# Mutating a minibinder against a Bacillota acetyltransferase

The target is an acetyltransferase from Bacillota, or possibly one domain of it. Its binding site consists mostly of loops, with helical stretches on either side. The binder is 64 residues long and meets the site with two helices and an N-terminal loop.

Target sequence: MSEKEKMLDGHLYQPYSSELYKDREFCQGMLYEYNRLSPLHRDERDLILKKLLKCKGELCIEQPFHCSYGYNIEIGLNFYSDINLTILDKAKVSIGDNVILGPNVQIYTAAHPYNEVQRIKGLEYAKPVTIYDNVWIGGNVTILLGVKINQGAIIGAGSVVTHDIPPYVIAAGNPCEVIRSITQEDVHKKW

Starting binder sequence: MSKYDDHTDEQLELAILMDLNALEGMAARYRRSGTKHAFKRLLDAIKIVAEVLAYRAERRRRQQ

Predicted structure:
């Protein structure tokens, strides 16, 4: 198997293979251009994002934005992220509809093994992250590999999400834990 | 797995309310957008309306 195939299959892999290194260089070049463009040049910014990411609709990502590959990121409708979003997409990152991210959100899909010989060689493994519809993630949240944040959840600012979050809850902390269920009163029904 | 199969009746109501709130946010941004971007936002909004209608159909089905 190629190192790219190993990465995408969740196996231990070498990120410094020629193919993966070139893929990251391409992504970094695209992000360099994205992050230097004036926010007033929306069409040029949007074109870069559409070339880099898989999206179903209009995106709003405040500058700066960083990711490892781009091609592993899939985003639904009506997405908003505040400044300093980082997505280390060494595995698939799936984001649903109507997701809102606060500033300085970090999504990490990779880790080094605990074995120190493998770690010093730079070996990694990756697991996907999924953020479902209508999730709101507060600022300065870190999301670890393999996590699912289920529909409607709210993640308090400063949290470290180390395991799956159930739907329609408010969760916070390090490690992030459920505080309570969301109610209709929280959502303010309009009719 | 379907969005609907794991929703309790209360969660289904929350899904409807959250999508309606999202549509209100999209409408506000539509009024502030230039013509080109307003059309793209309208297309996205139509897809969210379809989601709301699907949730409401499931709610109706459960009431039978």
């Amino acid at each position: 198997m190629s190192e790219k195939e190993k990465m995408l299959d969740g196996h231990l892999y070498q990120p410094y293979s020629s193919e993966l290194y070139k893929d990251r260089e391409f992504c970094q070049g695209m992000l360099y251009e994205y992050n230097r463009l004036s926010p007033l040049h929306r069409d040029e910014r949007d074109l870069i994002l559409k070339k880099l990411l898989k999206c179903k609709g209009e995106l709003c990502i405040e500058q700066p934005f960083h990711c490892s590959y781009g091609y592993n990121i899939e985003i639904g409708l009506n997405f908003y992220s505040d400044i300093n979003l980082t997505i280390l997409d060494k595995a698939k990152v799936s984001i649903g509809d109507n997701v809102i991210l606060g500033p300085n959100v970090q999504i990490y899909t990779a880790a080094h093994p605990y074995n120190e010989v493998q770690r010093i060689k730079g070996l990694e493994y990756a697991k996907p992250v999924t953020i479902y519809d209508n999730v709101w993630i507060g600022g300065n949240v870190t999301i670890l590999l393999g996590v699912k944040i289920n529909q409607g959840a709210i993640i308090g600012a400063g949290s470290v999400v180390t395991h799956d979050i159930p739907p329609y809850v408010i969760a916070a902390g390090n490690p992030c834990e459920v505080i309570r269920s969301i109610t209709q009163e929280d959502v303010h029904k309009k009719w | 797995m379907s969005k609907y199969d794991d929703h309790t009746d209360e969660q289904l109501e929350l899904a409807i309310l959250m999508d309606l709130n999202a549509l209100e946010g999209m409408a506000a941004r539509y009024r502030r957008s230039g013509t080109k971007h307003a059309f793209k936002r309208l297309l996205d909004a139509i897809k969210i309306v379809a989601e709301v209608l699907a949730y409401r159909a499931e709610r109706r089905r459960r009431q039978q």

None of these binders has been made or tested, so all structures and binding effects are predictions. Each mutant is built on and compared with the parent, the best design up to that point.

## 1. E51K

Glu51, on binder helix 2, lies near the target's Asp97 and Asp133. Once E51K is in the sequence, predicted affinity is higher. Lys51 forms salt bridges with both aspartates, so the gain probably comes from replacing repulsion with attraction. This mutant becomes the parent.

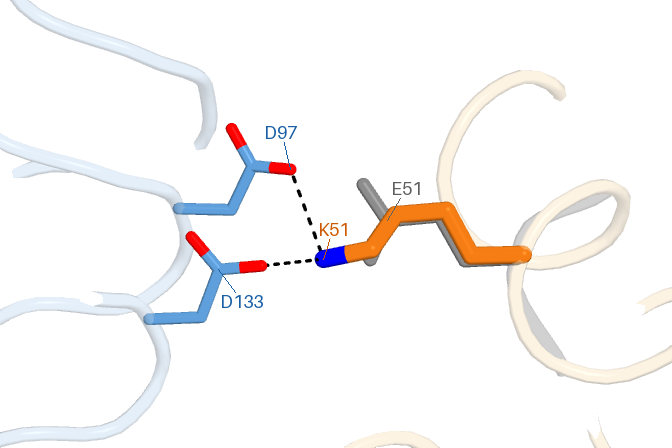
E51K beside target Asp97 and Asp133, with the old side chain gray, the new one orange and target residues blue. Only one of the repeated predictions is pictured each time, with dashes for its possible hydrogen bonds; only those that persist from model to model count as bonds in the text.

## 2. M26G

Met26, on binder helix 1, rests against the target's Asn78. The binder bearing M26G is predicted to stick far worse than the parent and is dropped. It cannot be placed reliably on the target, so there are no new contacts to interpret. Glycine may destabilize the helix in addition to removing the side chain.

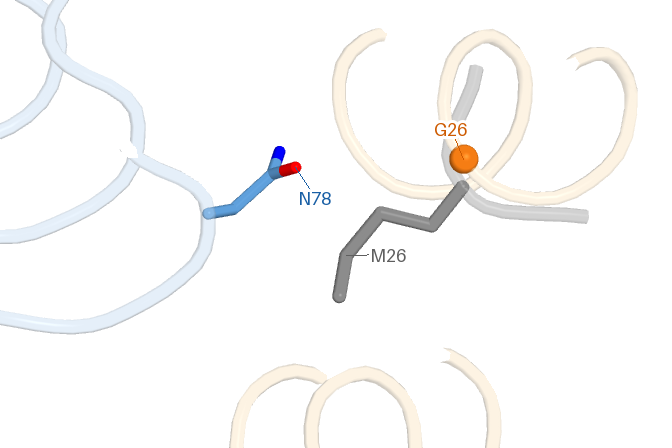
M26G with target Asn78.

## 3. K36D+K40R

On binder helix 2, Lys36 pairs with the target's Asp43, while Lys40 touches target Glu58 and lies near target Lys50. The K36D+K40R variant is predicted to bind more strongly than the parent, and it takes over that role.

Arg40 forms salt bridges with target Asp43 and Glu58, whereas Asp36 has no lasting partner. Elsewhere, binder Lys3 gains a salt bridge to target Asp97, and binder Arg29 loses its hydrogen bond to target Asn78. Arginine's reach across the acidic patch is a plausible cause, but neither mutation is tried alone.

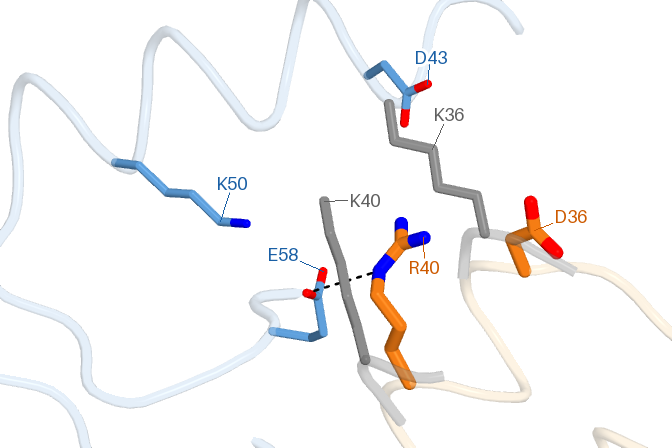
K36D+K40R with target Asp43, Lys50 and Glu58.

## 4. H37R

His37, on binder helix 2, leans on the target's Arg42. With H37R in the binder, the computed verdict is weaker binding, and the parent stays. Arg37 gains a salt bridge to target Asp46 and a hydrogen bond to the backbone of target Leu59, but puts positive charge beside Arg42. Binder Lys3 also loses its salt bridges. With the binder's own Arg40 and Arg41 nearby, charge crowding may outweigh the new bonds.

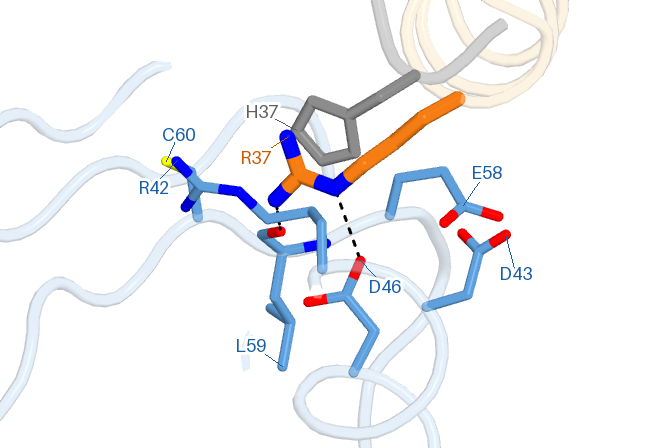
H37R with target residues including Arg42, Asp46 and Leu59.

## 5. R29K

Arg29, on binder helix 1, has no persistent target contact in the parent. With R29K in place, modelled affinity is about the same, and the mutation is not kept. Lys29 also finds no partner, which probably explains why either basic side chain serves.

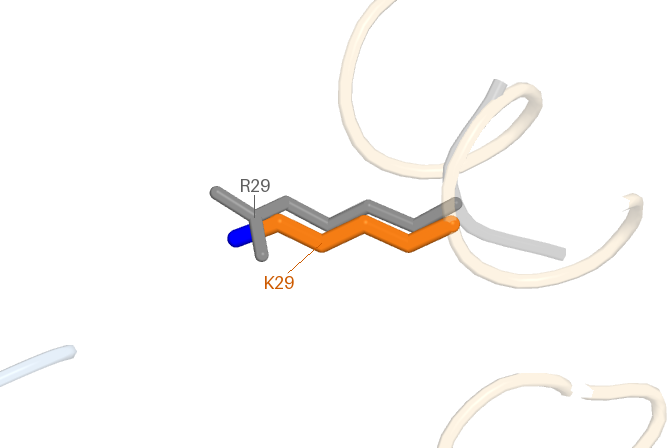
R29K, with no target residue near enough to be drawn.

## 6. M18F+M26A

On binder helix 1, Met18 nestles among the target's Asn134, Gly152, Tyr168, Ile182 and Val187, and Met26 touches target Asn78. The binder bearing M18F+M26A is expected to stick about as well as the parent, which is retained.

Phe18 fills the same pocket. Ala26 loses touch with Asn78, while binder Arg41 now packs against it. Unless the mutations offset each other, Met26 seems dispensable, which suggests that the trouble with M26G lies in glycine itself.

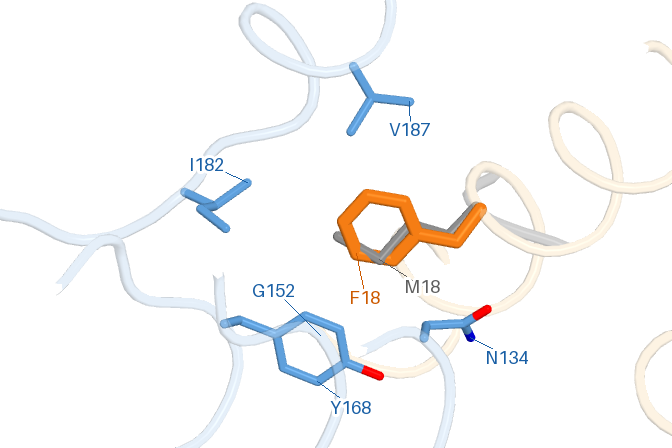
M18F with target Asn134, Gly152, Tyr168, Ile182 and Val187.

## 7. R41M

Arg41, on binder helix 2, lies against the target's Glu58 and hydrogen-bonds to its Asn78 and the backbone of its Phe79. The R41M variant is expected to bind on par with the parent and is not adopted. Met41 gives up the hydrogen bonds but contacts Glu58 and Asn78, so packing may be enough here.

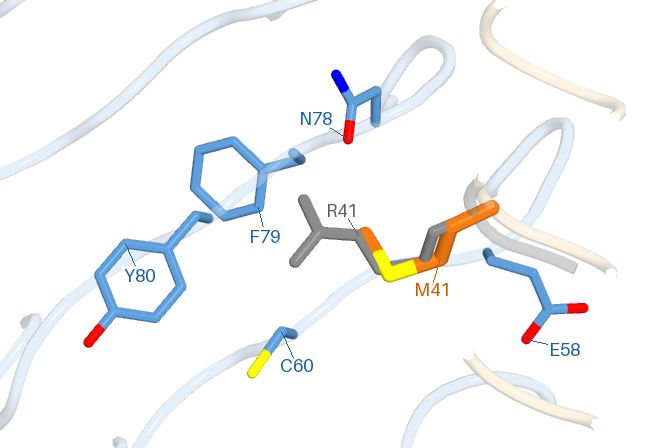
R41M with target Glu58, Cys60, Asn78, Phe79 and Tyr80.

## 8. Q11N

Gln11, on binder helix 1, touches the target's Tyr168. The predicted verdict on Q11N is steady binding, so the parent stands. Asn11 still reaches the ring, and glutamine's extra length apparently adds little.

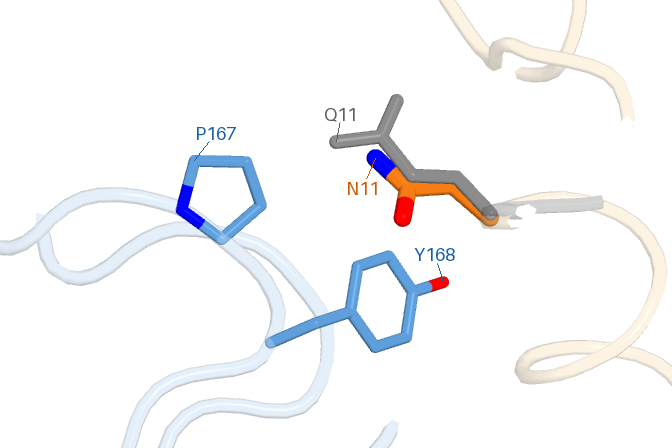
Q11N with target Pro167 and Tyr168.

## 9. H37R+R41M

On binder helix 2, His37 contacts target Arg42, and Arg41 contacts target Glu58, Asn78 and Phe79. Once H37R+R41M is in the sequence, computed affinity is essentially unchanged, and the parent is kept.

Arg37 still sits beside Arg42, but forms salt bridges with target Glu58 as well as Asp46. Met41 rests on Glu58, and binder Arg40 loses its bridge to target Asp43. R41M, neutral alone, thus appears to cancel the cost of H37R, perhaps by thinning out the local positive charge.

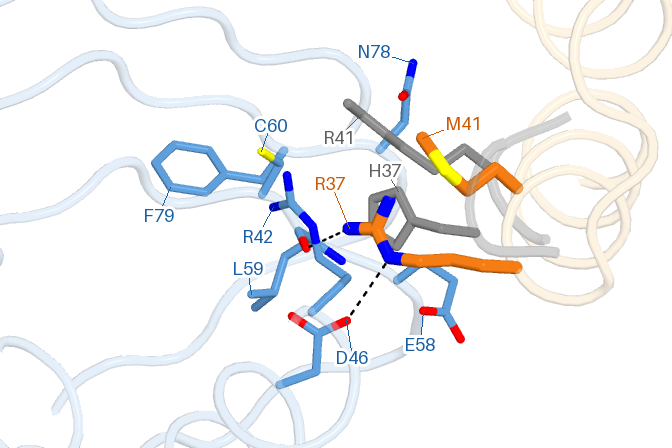
H37R+R41M with target residues including Arg42, Asp46, Glu58 and Asn78.

## 10. L14I

Leu14, on binder helix 1, sits against the target's Tyr168 and Gln184. The binder bearing L14I is predicted to hold about as well as the parent and does not replace it. Ile14 keeps those contacts and adds target Ile182 and Thr183. Both hydrophobic side chains probably cover this surface adequately.

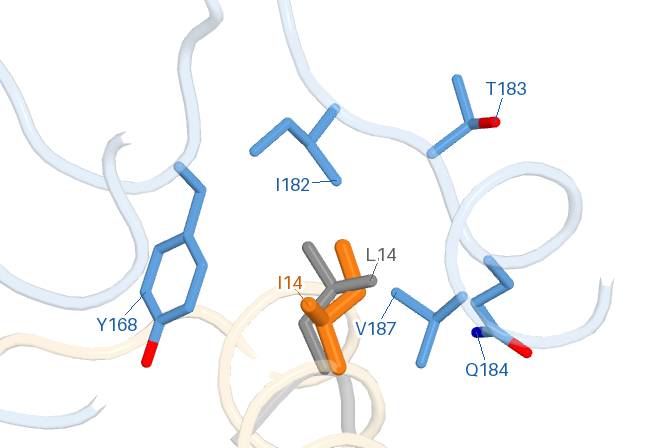
L14I with target Tyr168, Ile182, Thr183, Gln184 and Val187.

## 11. H37W

Binder His37 lies against the target's Arg42. The H37W variant is expected to bind on par with the parent, which remains in place. Trp37 contacts target Arg42 and Cys60 and hydrogen-bonds to target Asp46, without adding charge. Binder Arg41, however, loses its hydrogen bonds to the target backbone, so gains and losses may balance.

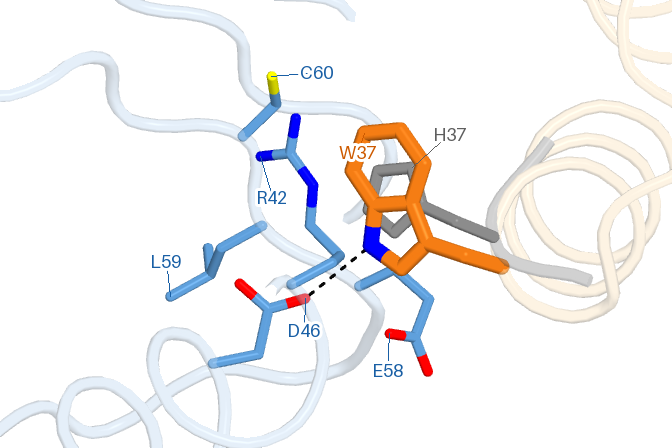
H37W with target Arg42, Asp46, Glu58, Leu59 and Cys60.

## 12. D44E

Asp44, on binder helix 2, touches target Leu77 and hydrogen-bonds to the backbone of target Glu58. With D44E in the binder, modelled binding holds steady, and the mutation is left out. Glu44 adds packing against target Gly57 and Glu58 and a bond to the backbone of target Asn78. Its charge also comes close to that of Glu58, possibly cancelling the benefit.

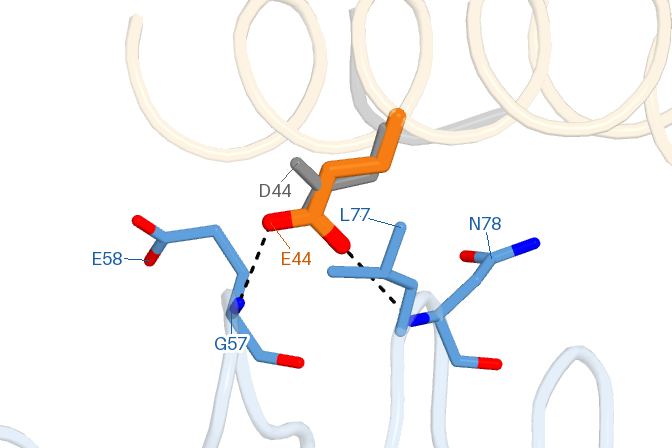
D44E with target Gly57, Glu58, Leu77 and Asn78.

## 13. M18A+R41F

Binder Met18 occupies the pocket by target Tyr168, while binder Arg41 engages target Glu58, Asn78 and Phe79. Once M18A+R41F is in the sequence, predicted affinity is far lower, and the mutant is discarded.

Ala18 reaches only target Asn134, and Phe41 makes no stable contact. The binder shifts on the target, and its Lys3 loses its salt bridges. The emptied pocket is a likely cause, but its effect cannot be separated from that of R41F.

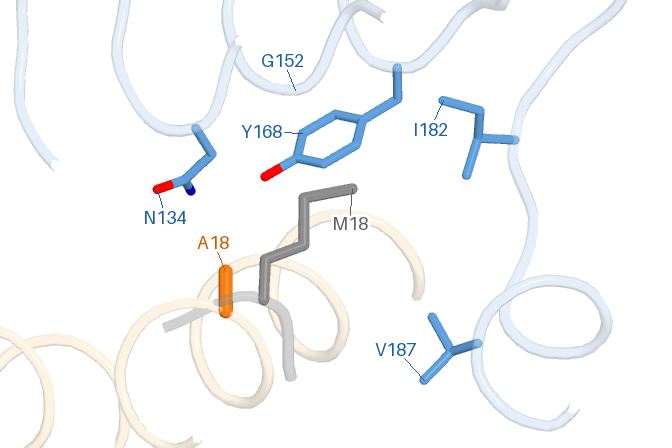
M18A with target Asn134, Gly152, Tyr168, Ile182 and Val187.

## 14. K3M+L14I

Lys3, in the binder's N-terminal loop, pairs with target Asp97 and Asp133, and binder Leu14 touches target Tyr168 and Gln184. The binder bearing K3M+L14I is computed to stick about as well as the parent, which stays.

Met3 lies against target Asp133 and Gln151, and Ile14 again adds target Ile182 and Thr183. Binder Lys51 recovers a salt bridge to Asp97 that is absent in the parent, perhaps covering for Lys3.

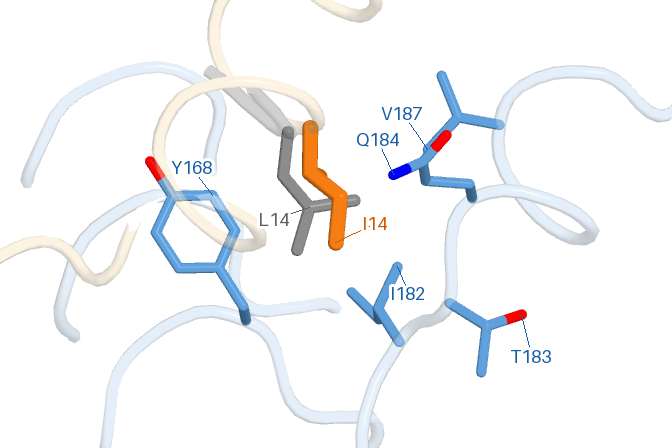
L14I with target Tyr168, Ile182, Thr183, Gln184 and Val187.

## 15. L14K

Binder Leu14 contacts the target's Tyr168 and Gln184. The L14K variant is predicted to bind far more weakly than the parent and is set aside. Lys14 still touches Tyr168 and hydrogen-bonds to the backbone of target Ile182, but binder His7 lets go of Tyr168, and binder Leu17 of Gln184. A charge on this largely nonpolar surface is probably costly to bury and disturbs its neighbors.

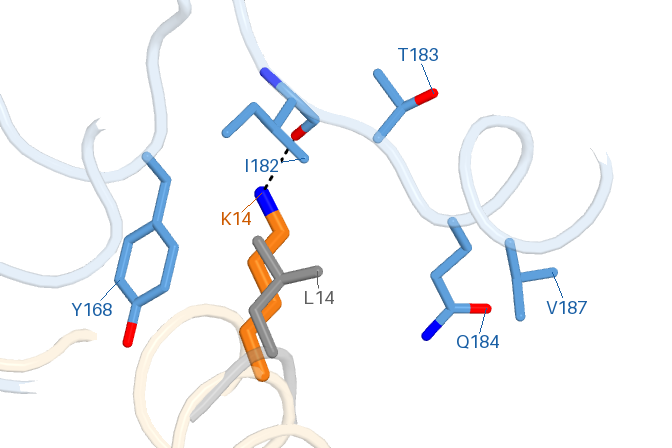
L14K with target Tyr168, Ile182, Thr183, Gln184 and Val187.

## The final design

The best design is mutant 3, which carries K36D+K40R+E51K. It is predicted to bind far better than the starting binder, and its interface is modelled with confidence.

Final binder sequence: MSKYDDHTDEQLELAILMDLNALEGMAARYRRSGTDHAFRRLLDAIKIVAKVLAYRAERRRRQQ

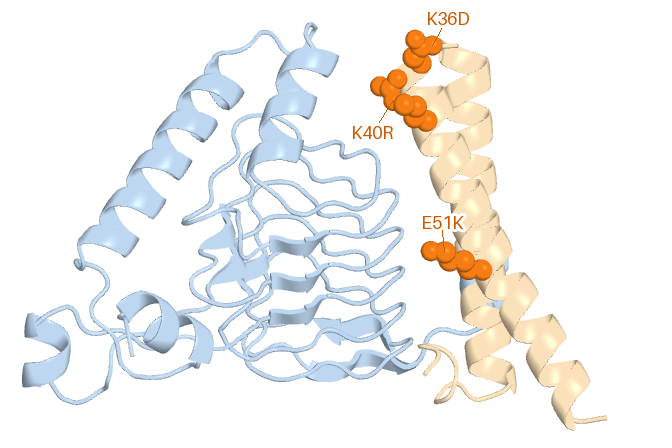
The final complex, with the target pale blue, the binder pale orange and side chains that differ from the start as orange spheres.

## What this target wants from a binder

On binder helix 1, the predictions favor hydrophobic side chains facing the target's Tyr168, Ile182 and Val187: leucine or isoleucine at position 14, and methionine or possibly phenylalanine at 18. Position 26 seems to need a helix-friendly residue more than a particular contact. Binder Asp19 and Asn21 supply hydrogen bonds, and Leu17 and helix 2's Ile48 supply packing, though none of these is varied.

On helix 2, the predictions favor positive charge near the target's acidic patches: lysine at 51 near Asp97 and Asp133, and arginine at 40, introduced with Asp36, facing target Asp43 and Glu58. Position 37 accepts histidine or tryptophan, 41 arginine or methionine, and 44 either acidic residue. Extra contacts alone do not ensure better predicted binding.

The predictions argue against lysine at 14, glycine at 26, glutamate at 51, alanine at 18 combined with phenylalanine at 41, and arginine at 37 while binder Arg41 remains.